# Substitutions in a minibinder against a DUF4145 domain protein

The target is a DUF4145 domain-containing protein from Paenibacillus.

Target sequence: MTNRDKLKTFLLNNVEIMEHDGGAGTSIKYPSFELTSRDFLEFAEIELSKLDNAGLINCVSHIKRAMDCQLDSFLYAYNLYKPFKDRKLGIDKKLDFLNEAGVFSSRSLSRLNIIRNKMEHEYEVPKIQDIEIYFDLVSAFVSILERHILILDVYGSSNYRWNNTHNGRISRFSIYYNLAVPRIEIEWETQEDGEVEISAEITDINEFSYFLRVFFLLSQFYVHSSKRYIITQLQK

Starting binder sequence: MTPVEKAILAGMLREALQDRIEENPEEVLENLSDAIKEFKKQYKKTDNKLKKRALKVYIDLLEVVRDYYKN

Predicted structure:
């Protein structure tokens, strides 16, 4: 039984009765890139305003660089930049990883991929309307990633407690992003299971992305998600 | 934030909150207001320009969602 299967089974059995019991932020280091994703979006707007073929082509290039830059900024903040670079995992793998972690909805990612494919027409200049759609979707993805960087900064750990209604014994669950490794560390203690410790590291990207999905779902960063929503996301 | 960007982000947050809104709208509105207040406090405390920008975007998003449910 994998750590992913242990985690999924535990949460599906317990999340309905788990009660938040605190957490702490993590001091993250923001990337020191000379240019930011927002700079490239600004450059894209400037090039779009020229309304000529060179400006349109340059605009598309800047939008793509904005997405690349923000993806790398997220990975840097999570101490994943070097692992992804060393394994030569490109933009499609980064987007797949984040989709598996629940950062993007499958619908939003599908829309992004459709417009990205339109930008890759051989020897054609994309239509202005399509470029505007591409800009807006990338801007949204940039904002989503900025929010998830804040989640780590503000809610680097989350703790839960609940009572056994029959005997009053305290059960507990904790999830923590260990930035130095990086490793997502989970522990719980229940009467049924005793003390359990599991973790995931990026060497198993599928297991790590699921642990990261749980990390975001259990975060207190933005108003608690419903238990029903969490259960649905755990089963994806 | 563009209107399309705002719609996408607000939609994702509303999806996560839908069942809570149906069960206890006053609790959700209170939690949104408390989160907005806390993040505005963090916004004033930080000197990091990138964190300030991310906080401002998120505060604006939370306000859009809160105002949606007040109707």

All structures and outcomes here are computed predictions, and none has been confirmed by experiment.

1. What happens with glutamine in place of the binder's Leu17 and phenylalanine in place of its Leu62? Leu17, in helix 1, rests against target Val223, while Leu62, in helix 3, has no consistent target contact. Result: Predicted binding is stronger, and this variant becomes the baseline, the best design so far. Both new residues meet target His224, and Phe62 also reaches target Phe221. Added aromatic packing may help, but neither substitution is tested alone.

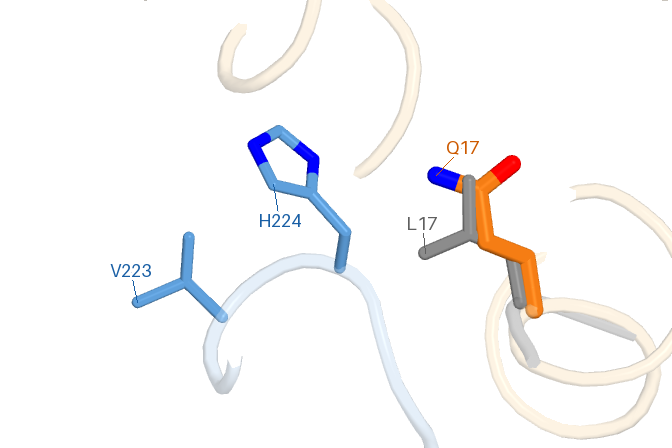
Glutamine (orange) in place of binder Leu17 (gray), with target Val223 and His224 in blue. Here and below, any dashes link polar atoms that lie close in one sampled model; some don't hold up in repeat predictions, and the text doesn't count them.

2. Binder Val57, in helix 3, lies against target Ser143. How does tryptophan in place of Val57 fare? Result: It is predicted to be strongly deleterious, so the baseline keeps valine. The variant cannot be placed on the target with confidence, leaving its contacts unknown. The bulky indole may not fit where a small branched side chain sits.

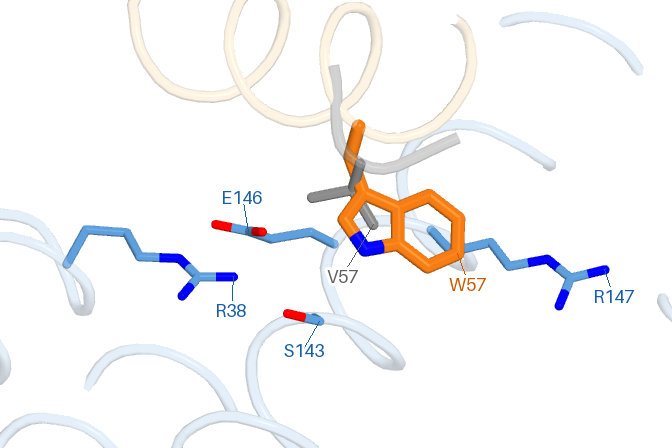
Tryptophan in place of binder Val57, with target Arg38, Ser143, Glu146 and Arg147.

3. In binder helix 1, Arg20 hydrogen bonds to the backbone of target Tyr222, Val223 and Ser225 and also touches Ser226. What does phenylalanine in place of Arg20 do? Result: Predicted binding is weaker, and arginine stays. No reliable bound arrangement emerges, but a phenyl ring cannot donate hydrogen bonds to backbone carbonyls, which is a plausible reason for the loss.

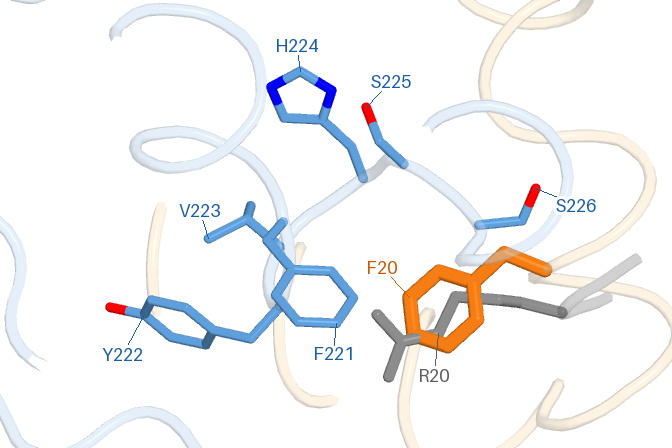
Phenylalanine in place of binder Arg20, with target residues Phe221 through Ser226.

4. What is the effect of lysine in place of Ala54, a residue of binder helix 3 that touches target Glu146 and Leu150? Result: It is predicted to diminish binding sharply and is not kept. The modelled complex is too uncertain to show new contacts. Although lysine could in principle pair with the glutamate, there may be too little room for its long side chain.

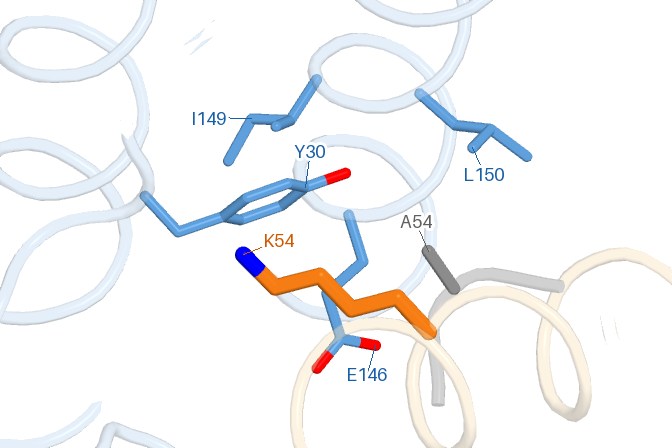
Lysine in place of binder Ala54, overlaid on the earlier design's pose, with target Tyr30, Glu146, Ile149 and Leu150.

5. Binder Ala16, in helix 1, contacts target Ser225 and Tyr229, and its backbone hydrogen bonds to that of target Ser226. What follows from asparagine in place of Ala16? Result: The substitution is predicted to be deleterious, and alanine remains. How this variant sits on the target is unclear. A larger, polar side chain may hinder the close approach of the two backbones.

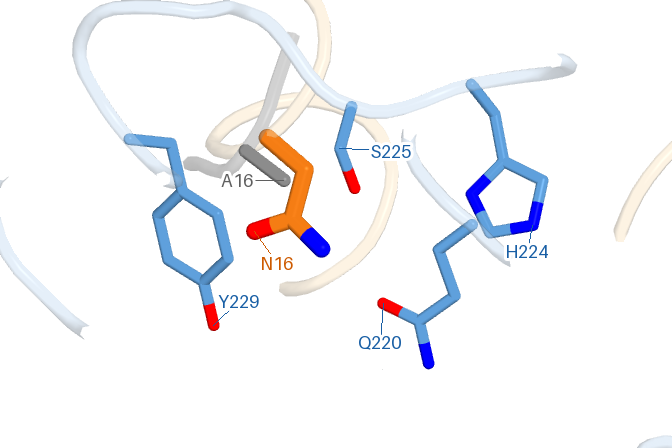
Asparagine in place of binder Ala16, with target Gln220, His224, Ser225 and Tyr229.

6. Lys51, in binder helix 3, lies along target Tyr30 and Leu150 and forms a salt bridge with target Asp153. How does methionine in place of Lys51 compare? Result: Predicted binding is much weaker, so lysine is retained. The variant has no dependable modelled position. Methionine offers a similarly long chain without the charge, suggesting that the salt bridge matters.

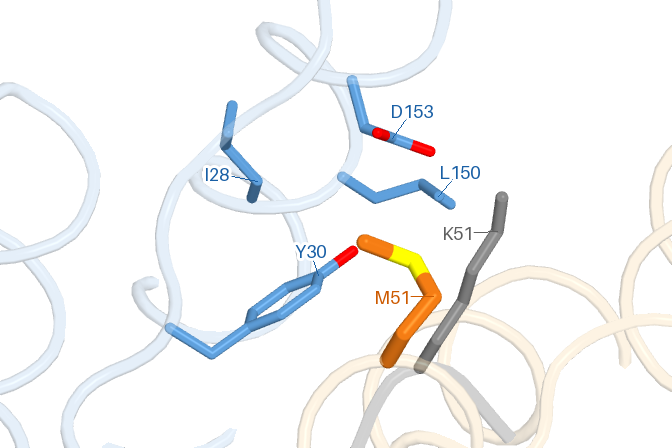
Methionine in place of binder Lys51, with target Ile28, Tyr30, Leu150 and Asp153.

7. What about tyrosine in place of Ala16, the binder residue that touches target Ser225 and Tyr229 and shares a backbone hydrogen bond with Ser226? Result: Tyrosine is predicted to diminish binding greatly, and the baseline stands. Its contacts cannot be assigned reliably. The loss is greater than with the smaller asparagine, consistent with a site that has little spare room.

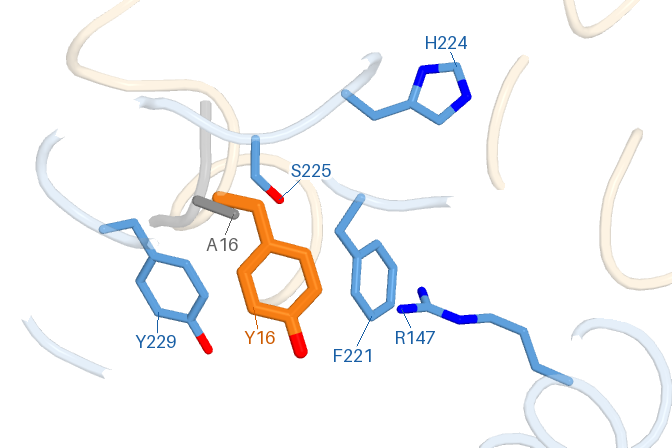
Tyrosine in place of binder Ala16, with target Arg147, Phe221, His224, Ser225 and Tyr229.

8. Thr2, in the binder's N-terminal loop, only grazes target Asp136. What does asparagine in place of Thr2 do? Result: It is predicted to boost binding substantially and joins the baseline. Asn2 rests against target Asp136 and hydrogen bonds to it, while binder Phe39 loses contact with target Phe221. The amide probably reaches the carboxylate more readily than threonine's hydroxyl does, securing this end of the binder.

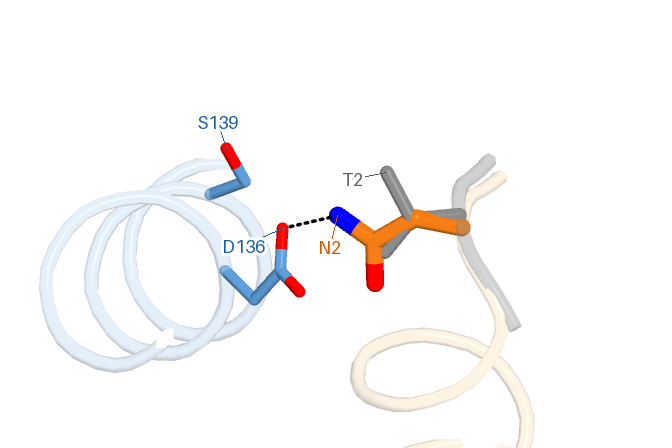
Asparagine in place of binder Thr2, with target Asp136 and Ser139.

9. How does the design respond to histidine in place of Leu50, which sits in binder helix 3 against target Tyr30, Pro31 and Thr36? Result: Predicted binding is far weaker, and leucine stays. His50 still meets target Tyr30 and Thr36 but no longer Pro31. This largely nonpolar patch seems to suit an aliphatic side chain better than a flat, polar ring.

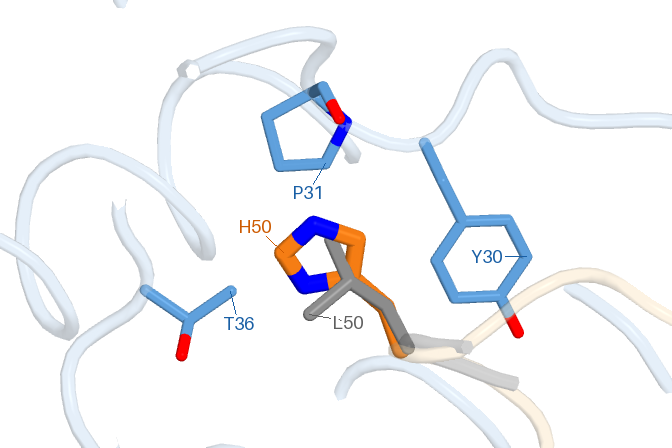
Histidine in place of binder Leu50, with target Tyr30, Pro31 and Thr36.

10. Binder Tyr58, in helix 3, leans on target Arg147 and Leu150. What comes of glutamate in place of Tyr58? Result: The substitution is predicted to be beneficial and is carried forward. Glu58 gives up target Leu150 but forms a salt bridge with Arg147, which binder Val57 now touches too. Binder Arg53 loses its salt bridge to target Glu146. The new charge pair appears to outweigh these losses.

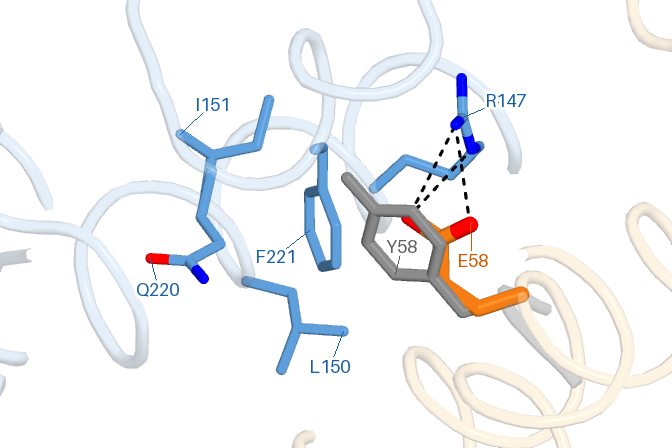
Glutamate in place of binder Tyr58, with target Arg147, Leu150, Ile151, Gln220 and Phe221.

11. Gln42, in binder helix 2, makes only glancing contact with target Val154. What happens with aspartate in place of Gln42? Result: The change is predicted to be neutral, and the baseline keeps glutamine. The shorter Asp42 has no persistent contact with the target, so the original contact probably contributes little.

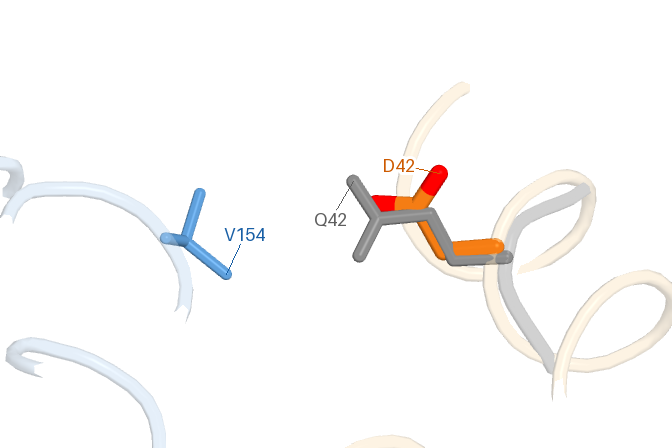
Aspartate in place of binder Gln42, with target Val154.

12. In binder helix 1, Glu5 touches target Ala140 and Ser143 and hydrogen bonds to the serine. How does leucine in place of Glu5 fare? Result: It is predicted to be highly deleterious and is dropped. Leu5 keeps both neighbours and adds target Ile144, but the hydrogen bond is gone. Binder Asn2 also trades its side-chain contact with target Asp136 for a bond to that residue's backbone, and target Ala140 gains binder Val4 while losing Leu9. Extra nonpolar contact apparently cannot make up for the disturbed polar interactions.

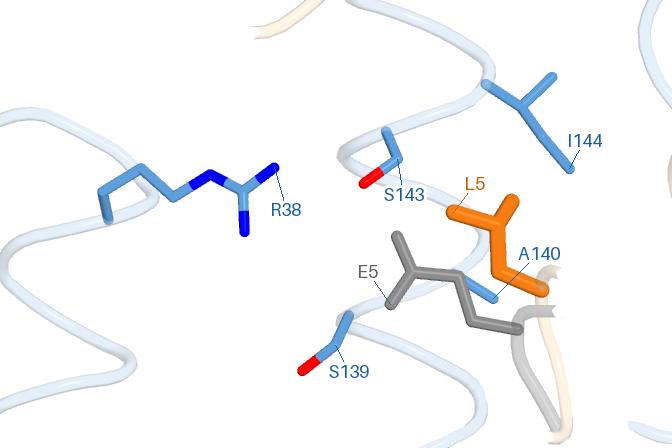
Leucine in place of binder Glu5, with target Arg38, Ser139, Ala140, Ser143 and Ile144.

13. What is the joint effect of tyrosine in place of Phe39 and aspartate in place of Arg53? Binder Phe39, in helix 2, brushes target Tyr155, and binder Arg53, in helix 3, touches target Glu146 and the like-charged Arg38. Result: Predicted binding is essentially unchanged, and neither is adopted. Tyr39 lightly touches target Leu150 and Tyr155, while Asp53 lies near target Glu146. One charge repulsion may simply replace another, though the two substitutions could also offset each other.

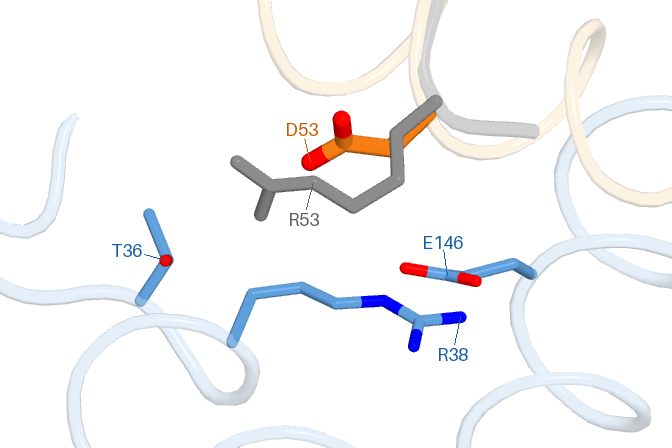
Aspartate in place of binder Arg53, with target Thr36, Arg38 and Glu146.

14. Binder Ala16 meets target Ser225, Tyr229 and the Ser226 backbone, and Asn48, in a binder loop, rests on target Tyr30. What do proline in place of Ala16 and aspartate in place of Asn48 do together? Result: The pair is predicted to diminish binding markedly, leaving the baseline as it is. Pro16 retains alanine's contacts, including the hydrogen bond, while Asp48 only skims target Tyr30. Binder helix 1 gains contacts, but binder Asn2, Leu50 and Val57 lose some packing. These mixed shifts do not clearly explain the loss. Proline may strain the helix, but this trial cannot assign the cause to either substitution.

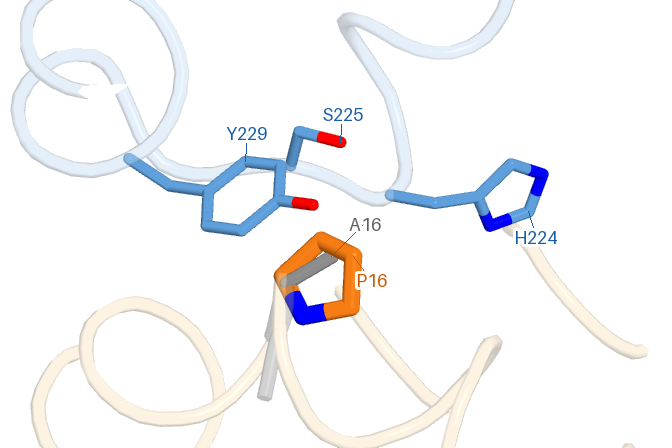
Proline in place of binder Ala16, with target His224, Ser225 and Tyr229.

15. What follows from leucine in place of Glu5 together with methionine in place of Arg20? Binder Glu5 touches target Ala140 and hydrogen bonds to Ser143, while binder Arg20 touches target Ser226 and bonds to the Ser225 backbone. Result: Predicted binding is much weaker, and neither is kept. Leu5 adds contact with target Ile144 and Met20 with target His224, but both positions lose their hydrogen bonds, and binder Asn2 shifts as in trial 12. Leu5 alone brings a large predicted loss, so methionine's share is unknown.

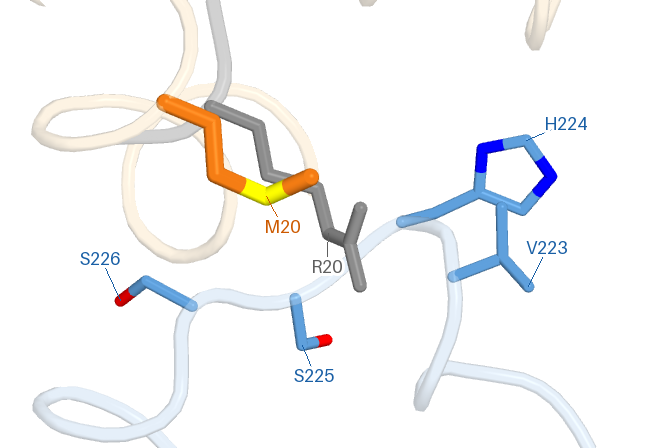
Methionine in place of binder Arg20, with target Val223, His224, Ser225 and Ser226.

16. How does methionine in place of Gln42 compare, at the position in binder helix 2 that just reaches target Val154? Result: It is predicted to be neutral, so glutamine remains. Met42 settles against the valine without evident benefit. Since aspartate is also neutral here, this position probably has little influence on the interface.

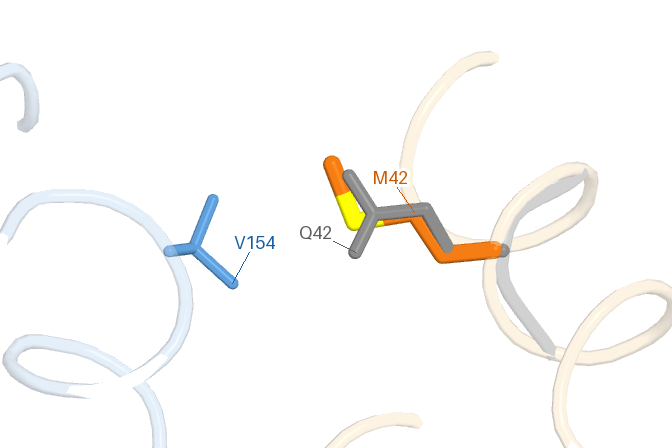
Methionine in place of binder Gln42, with target Val154.

The best design overall is the baseline from trial 10, with predicted binding much stronger than that of the start and a confidently modelled interface. It carries asparagine in place of Thr2, glutamine in place of Leu17, glutamate in place of Tyr58 and phenylalanine in place of Leu62.

Final binder sequence: MNPVEKAILAGMLREAQQDRIEENPEEVLENLSDAIKEFKKQYKKTDNKLKKRALKVEIDLFEVVRDYYKN

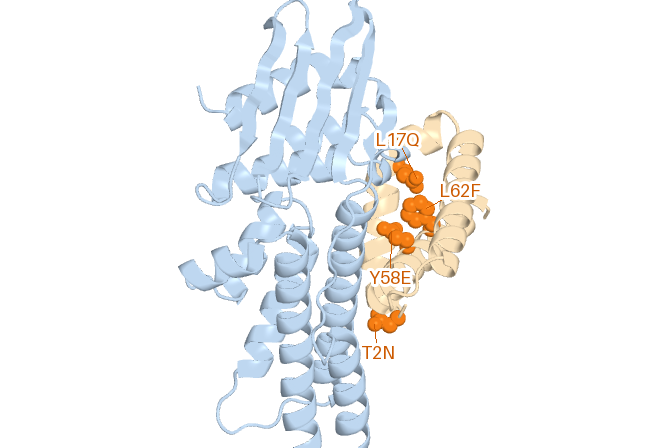
The whole final complex, with the target pale blue, the binder pale orange and the side chains that differ from the start as orange spheres.

The predictions favor a binder that meets this target through helices 1 and 3, with well-placed polar partners. Near the N-terminus, these are binder Asn2 for target Asp136 and binder Glu5 for target Ser143. Further along, binder Arg20 supplies a hydrogen bond donor for the target backbone at Ser225. Helix 3 does best with complementary charges, Lys51 facing target Asp153 and Glu58 facing target Arg147. Binder Gln17 and Phe62, beside target His224, are supported only as a pair.

Among these polar contacts, the predictions favor compact nonpolar side chains on the binder: alanine at 16 and 54, valine at 57, and leucine at 50 against target Tyr30 and Pro31. They disfavor the larger residues tried at 16, 54 and 57, histidine at 50, and hydrophobic replacements that remove the polar interactions at 5, 20 or 51. Binder position 42, and positions 39 and 53 changed together, tolerate the substitutions tried without any clear predicted gain.